# A nanobody against a MerR family regulator

The binder covers a surface of helices and adjoining loops on a MerR family regulatory protein from an unclassified Caudoviricetes virus. It is a nanobody, numbered sequentially along its chain. All structures and effects on binding here are computed rather than measured.

Target, possibly one domain of the protein: MEKNSKTFVGTIEAARLTGLSPNTVRSYLRKKLFPAPEVVIDHGDGHRTFGWAADTVTEWRDARHKKK

Starting nanobody: DVQLVESGGGLVQPGGSLRLSCAASGDTFSIIIMGWYRQAPGKQRELVATITFDGITYYADSVKGRFTISRDNAKNTVYLQMNSLRPEDTAVYYCNADAESPDEPARDYWGQGTLVTVSS

The two are predicted to dock like this:
């Protein structure tokens, strides 16, 4: 089995990359206006941590600017 | 807390138009997303249209080209212009806002709904 480490950004860094607040990113996720997480870390206690490739976030950001 | 008040519902013939309004009020809040959902009898509530604080819109496929969402930022009010109405658009229309306040995380707020009936 081959094991590859990939880097994903969480909600705080996704917010920074997009210029949005973390609350705005969370709201967009709830409304399915933000890309679906590519990684979900289930903590087993009802909390989940979401992750995205940085390119997914920045490509979404760039597409938004064209729609403005 | 944020209160949402809808208006503009009513009875209209197929092909007609209605304009819904929803005003958000309350103590110290910032709107992130506003929009409209609808629920027909016996069906699940479905998204109709949303608009973000910076003007990005999303529409359900069933209403694209017929409905237009817009926002008056100064009044915290969202509008839904519904043209070319069909009997399938008959539903209770609910205003929804995702809003934050200084001491609380963002959360959903819902209006009481306004009935739109499209019937000949």

The covered surface includes the target's polar N23, T24 and S27, nonpolar or aromatic Y28, L33 and W60, and basic R30, K31, K32, R64 and K68. Each variant is built on the template, the best design so far, and compared with it.

## 1. I32W, I56E, N96V and D98E

Together, I32W, I56E, N96V and D98E decrease predicted binding. In the template, CDR1's I32 rests on the target's T24, S27 and Y28, and CDR2's I56 lies along its R64, K67 and K68. In CDR3, N96 hydrogen-bonds to target K31, while D98 bonds to S27 and forms a salt bridge with R30. The variant cannot be placed reliably, so the cause stays open.

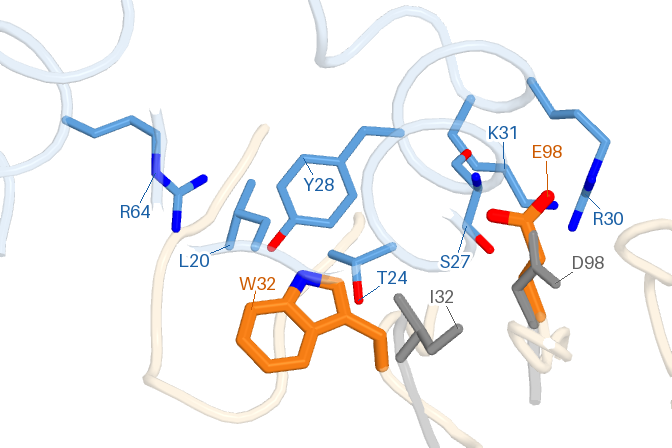
D98E and I32W, laid onto the template's pose near target T24, S27, Y28, R30 and K31, with old side chains gray, new ones orange and target residues blue. Dashes in these pictures mark polar contacts in a single prediction; the text counts only contacts that most of the models share.

## 2. N96Y

For N96Y, the predicted outcome is a loss of affinity. A small amide bonded to target K31 becomes a large aromatic ring. Crowding is a plausible cause, though the new contacts are uncertain.

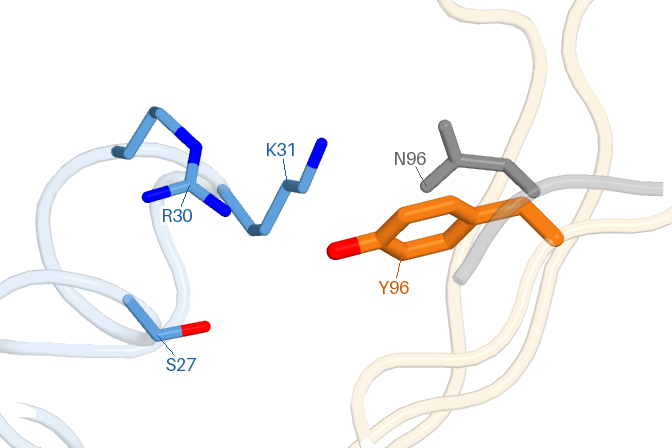
N96Y beside target S27, R30 and K31.

## 3. I32S, I33Q, T52W and A106E

In this model, I32S, I33Q, T52W and A106E appear to leave the binder worse at binding. The template's I32, I33 and T52 all touch target Y28, and A106's backbone bonds to R30. Polar replacements for the isoleucines and a bulky tryptophan could each spoil the fit around Y28, but no dependable pose emerges.

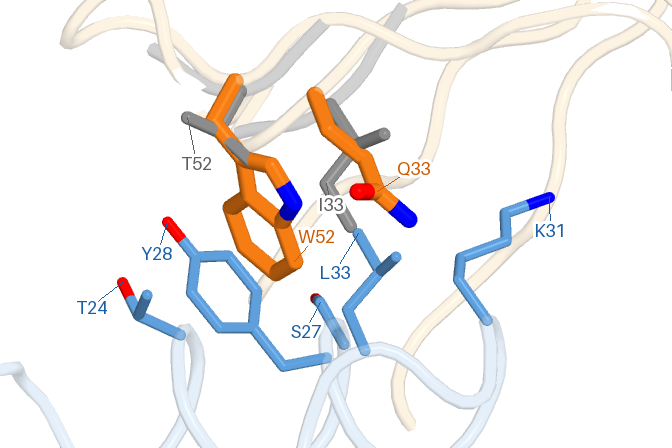
I33Q and T52W, laid onto the template's pose near target S27, Y28, K31 and L33.

## 4. N96E, D98W, E100N and P105T

The variant with N96E, D98W, E100N and P105T is predicted to bind less well. It alters the CDR3 side chains bonded to the target's K31, S27, R30 and N23, plus a proline that only grazes N23. Losing polar partners may explain this, although the new arrangement is unresolved.

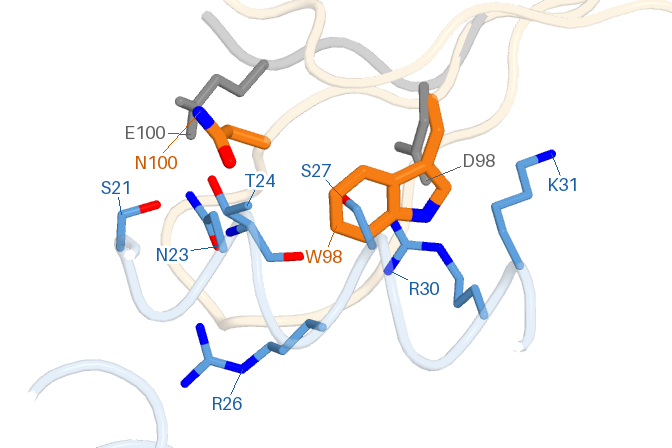
D98W and E100N, laid onto the template's pose near target N23, S27, R30 and K31.

## 5. T52M and D98L

With T52M and D98L, computed affinity sinks below the template's. Methionine lengthens the side chain against target Y28, and leucine cannot make aspartate's bonds to S27 and R30. Either could matter, and the variant's position is unclear.

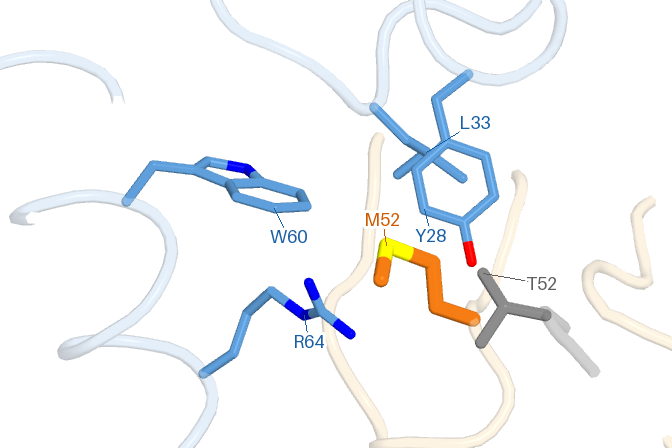
T52M among target Y28, L33, W60 and R64.

## 6. F53Y and N96G

F53Y and N96G bring no appreciable change in predicted binding. Tyrosine adds a hydroxyl to a CDR2 ring that touches target L20, while glycine removes the side chain bonded to K31. That bond may be dispensable, or the swaps may offset each other; the pose is too uncertain to tell. The template stays.

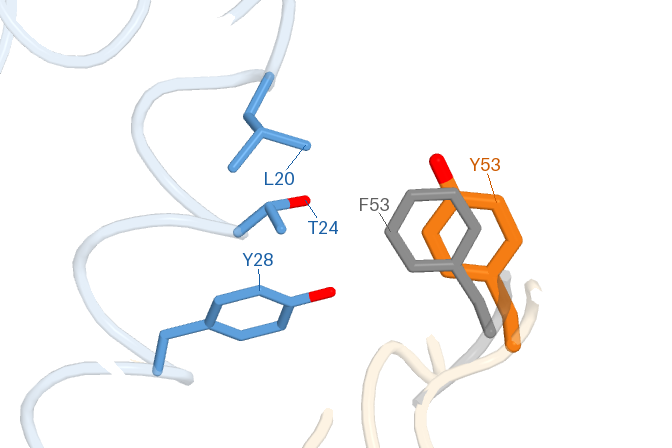
F53Y, laid onto the template's pose near target L20, T24 and Y28.

## 7. I33V and N96S

The prediction for I33V with N96S is weaker affinity. The template's I33 nestles among target S27, Y28, K31 and L33, and valine may fill that space less well. Since glycine at 96 was tolerated in variant 6, suspicion leans toward I33V, without a reliable pose to confirm it.

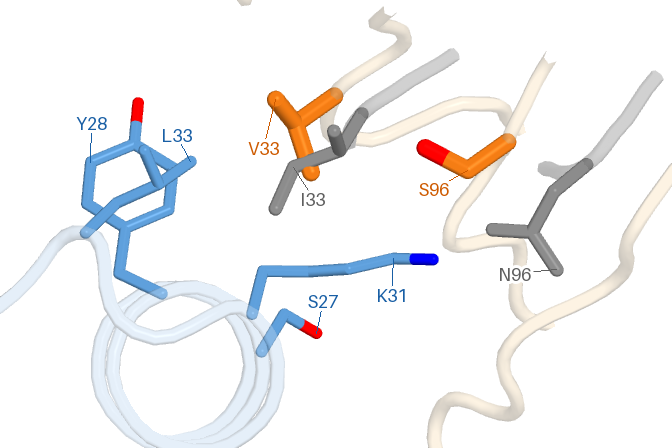
I33V and N96S near target S27, Y28, K31 and L33.

## 8. I56L and A106V

I56L and A106V appear to make a better binder in the model, and both are carried forward. Binder position 56 moves from the target's basic R64, K67 and K68 to L33 and W60, more natural company for a hydrocarbon side chain. Position 106 trades its backbone bond to R30 for packing on N23.

The binder's D54 loses its salt bridge to target K68, and D108 loses its bridge to K31. Better nonpolar packing may outweigh these losses, but neither swap is tested alone.

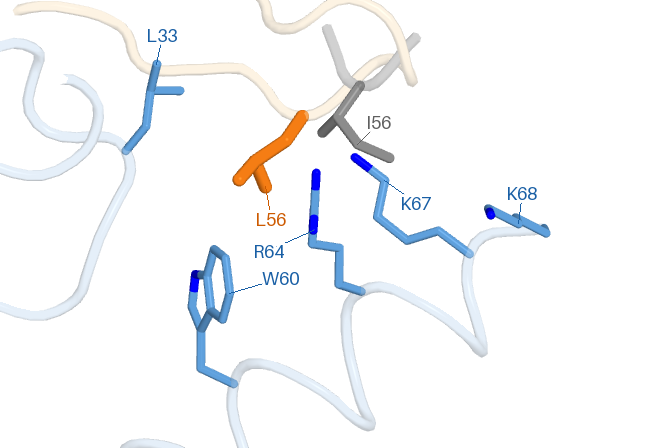
I56L with target L33, W60, R64, K67 and K68.

## 9. D108E

The D108E variant is predicted to bind more tightly and becomes the template. Aspartate at this CDR3 position pairs with target R30, whereas glutamate pairs with both R30 and K31. Its extra methylene likely brings the same charge within reach of both. The predicted gain belongs to this swap alone, and comes despite framework L47 losing touch with target K32.

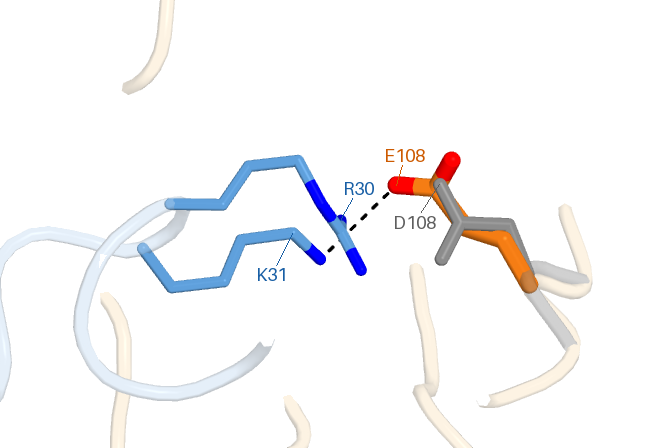
D108E beside target R30 and K31.

## 10. L56T and D98Y

L56T and D98Y sharply decrease predicted binding. Threonine offers less nonpolar surface to target L33 and W60. Tyrosine removes a charge that by now pairs with both R30 and K31, from a side chain also bonded to S27. Both losses are plausible causes, and the variant finds no trustworthy placement.

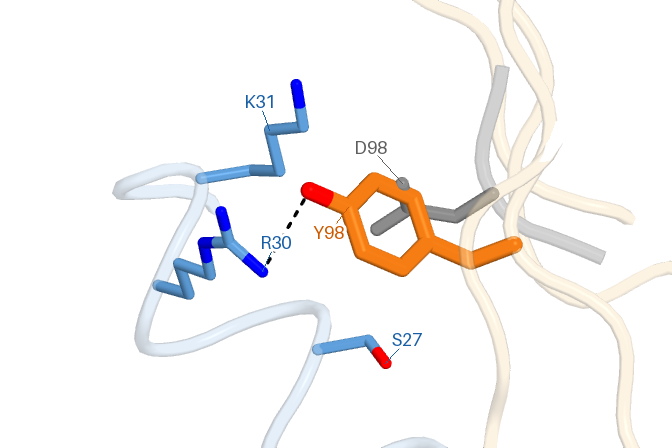
D98Y near target S27, R30 and K31.

## 11. T57Q

For T57Q, the expected outcome is essentially unchanged affinity, and the template stays. Either side chain at this CDR2 position only brushes target L33, so there seems little to gain or lose. The binder's L47 regains contact with target K32 without evident benefit.

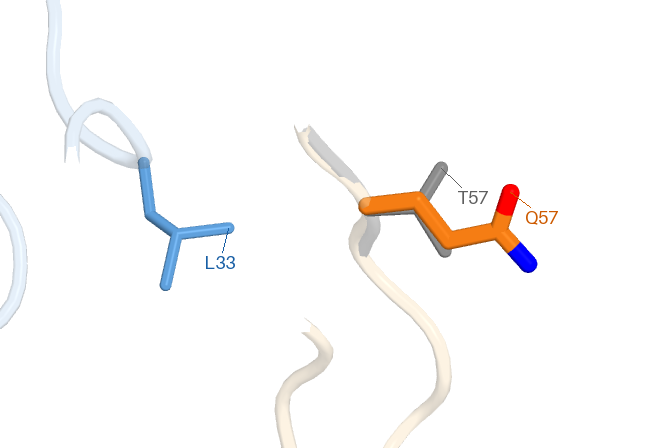
T57Q near target L33.

## 12. T50A, Y58S, E100Y and E104R

In the model, T50A, Y58S, E100Y and E104R appear to improve binding, and all enter the template. In CDR2, A50 keeps contact with target L33 but gives up threonine's hydrogen bond to the K31 backbone. S58 takes over that bond and touches K32 and L33, where tyrosine touched only K32. The smaller residues may let this stretch sit closer.

In CDR3, Y100 packs against target S21 instead of hydrogen-bonding to it, and R104 gains a backbone bond to N23. The credit is shared.

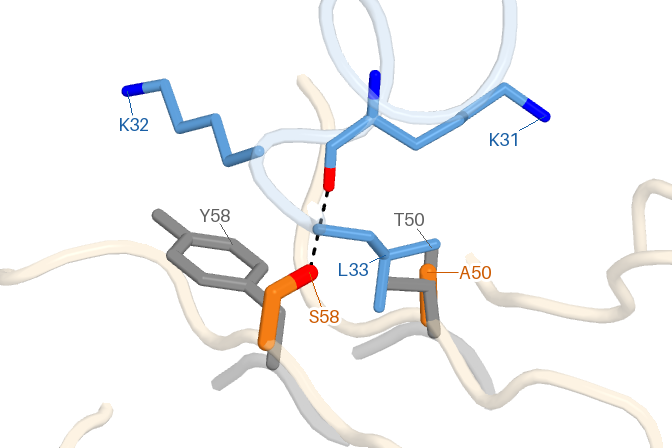
Y58S and T50A beside target K31, K32 and L33.

## 13. D54P, N96D, D98Y and Y100V

The variant with D54P, N96D, D98Y and Y100V is expected to bind far less well. It removes the acids paired with target R64, R30 and K31, changes another partner of K31, and shrinks the residue on S21. A new acid at 96 does not rescue it. D98Y recurs from variant 10, which is suggestive, but again no clear pose is available.

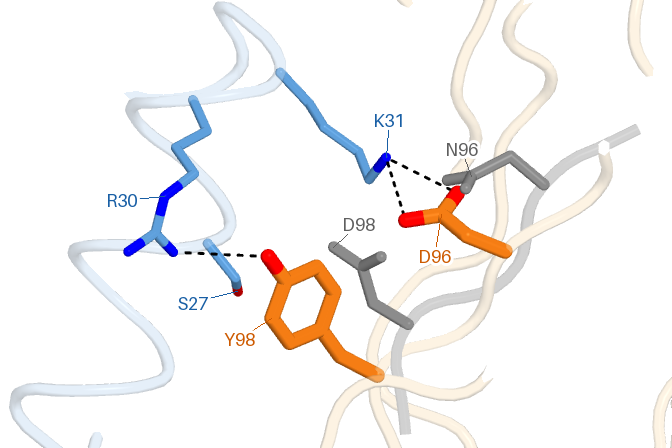
D98Y and N96D near target S27, R30 and K31.

## 14. F29S, F53D and V106N

With F29S, F53D and V106N, modelled affinity rises above the template's, and all are kept. N106 retains valine's packing on target N23 and adds hydrogen bonds to T24 and S27, whose hydroxyls suit an amide. CDR1 position 29 has no lasting target contact before or after, and D53 loses phenylalanine's faint contact with Y28 and R64. V106N offers the clearest explanation, though it is not isolated.

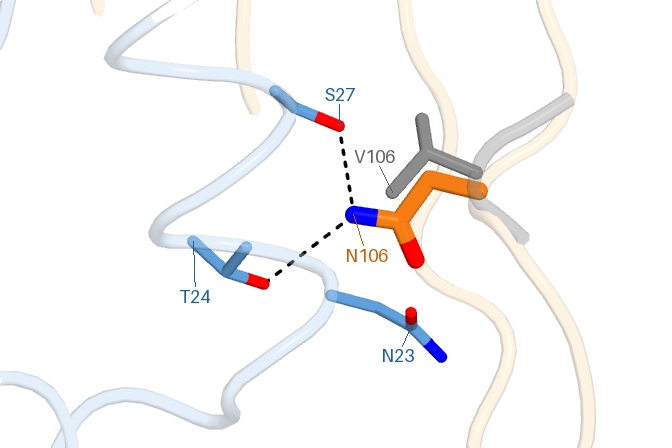
V106N beside target N23, T24 and S27.

## 15. I33L, D54P, S58F and S101A

I33L, D54P, S58F and S101A cause a large drop in predicted binding. The binder's L33 keeps isoleucine's neighbours, and position 101 stays out of steady contact. P54, however, loses aspartate's salt bridges to target R64 and K68. F58 still touches target K32 and L33 but loses the bond to K31's backbone.

These polar losses are the likeliest causes. New contacts from binder A50 to target K31, and from D98 to S27, do not compensate.

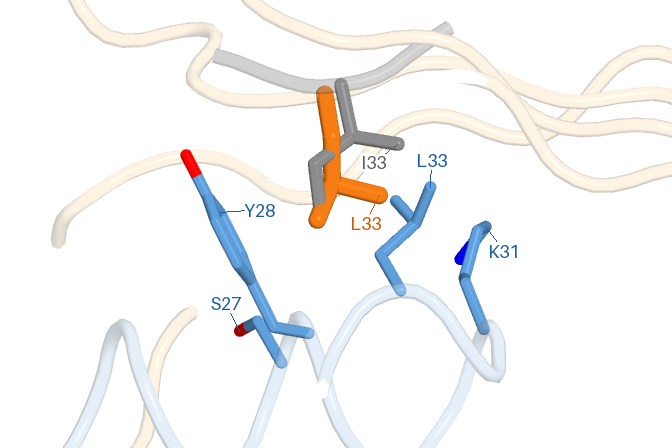
The binder's I33L among target S27, Y28, K31 and L33.

## 16. D54W, L56N, N96H and R104F

For D54W, L56N, N96H and R104F, the prediction is a large loss of affinity. W54 lies against target W60, R64 and K67 but cannot form aspartate's salt bridges. N56 only skims L33 and W60, and F104 loses the backbone bond to N23. H96 keeps a hydrogen bond to K31.

Elsewhere, binder A50 gains contact with K31, but E108 loses its bridge to R30, and L47 and N106 lose their packing on K32 and N23. The damage appears widely spread.

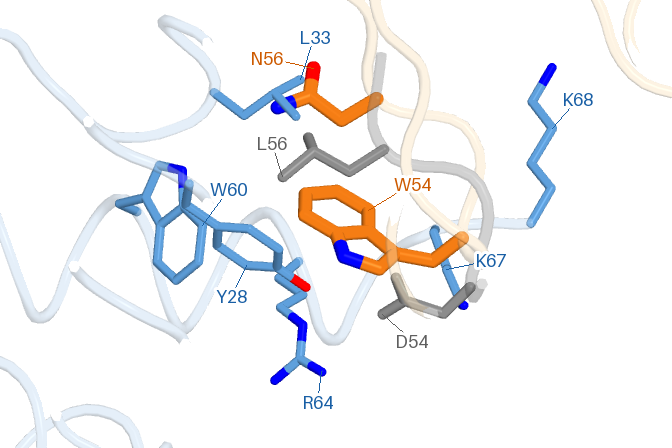
D54W and L56N near target L33, W60, R64, K67 and K68.

## 17. S30R, T57Q and A99L

In this model, S30R, T57Q and A99L appear to leave binding no better or worse, and none is kept. Binder positions 30 and 99 make no sustained target contact before or after, and 57 remains marginal to target L33, which probably explains the indifference.

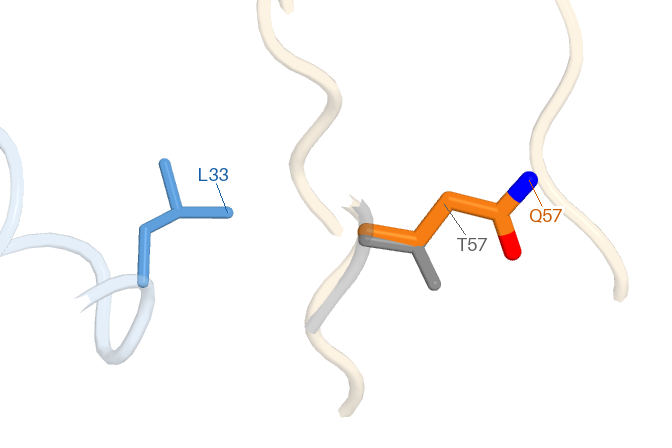
T57Q beside target L33.

## What this target wants from a binder

The best design is variant 14, carrying F29S, T50A, F53D, I56L, Y58S, E100Y, E104R, A106N and D108E. It is predicted to bind far better than the start, with moderate confidence in the interface.

Its sequence: DVQLVESGGGLVQPGGSLRLSCAASGDTSSIIIMGWYRQAPGKQRELVAAITDDGLTSYADSVKGRFTISRDNAKNTVYLQMNSLRPEDTAVYYCNADAYSPDRPNREYWGQGTLVTVSS

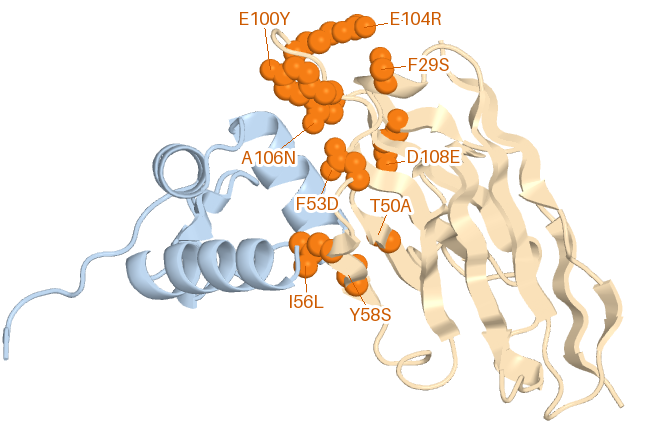
The whole final complex, with the target pale blue, the binder pale orange and side chains that differ from the start as orange spheres.

The predictions favor acids facing the target's basic residues: binder D98 and E108 at R30 and K31, and D54 at R64 and K68. Glutamate's reach at 108 is the only gain isolated to one swap.

They also favor moderately sized nonpolar side chains, with binder I33 against target Y28 and L33, and L56 against L33 and W60. Compact polar residues suit the exposed bonding groups: binder S58 at the target's K31 backbone, and N106 at T24 and S27.

Avoid tyrosine at binder position 96. Removing the acids at 54 or 98, or making 56 polar, also accompanies weaker predicted binding every time, though always alongside other swaps. The changes tried at peripheral positions 30, 57 and 99 appear to offer little.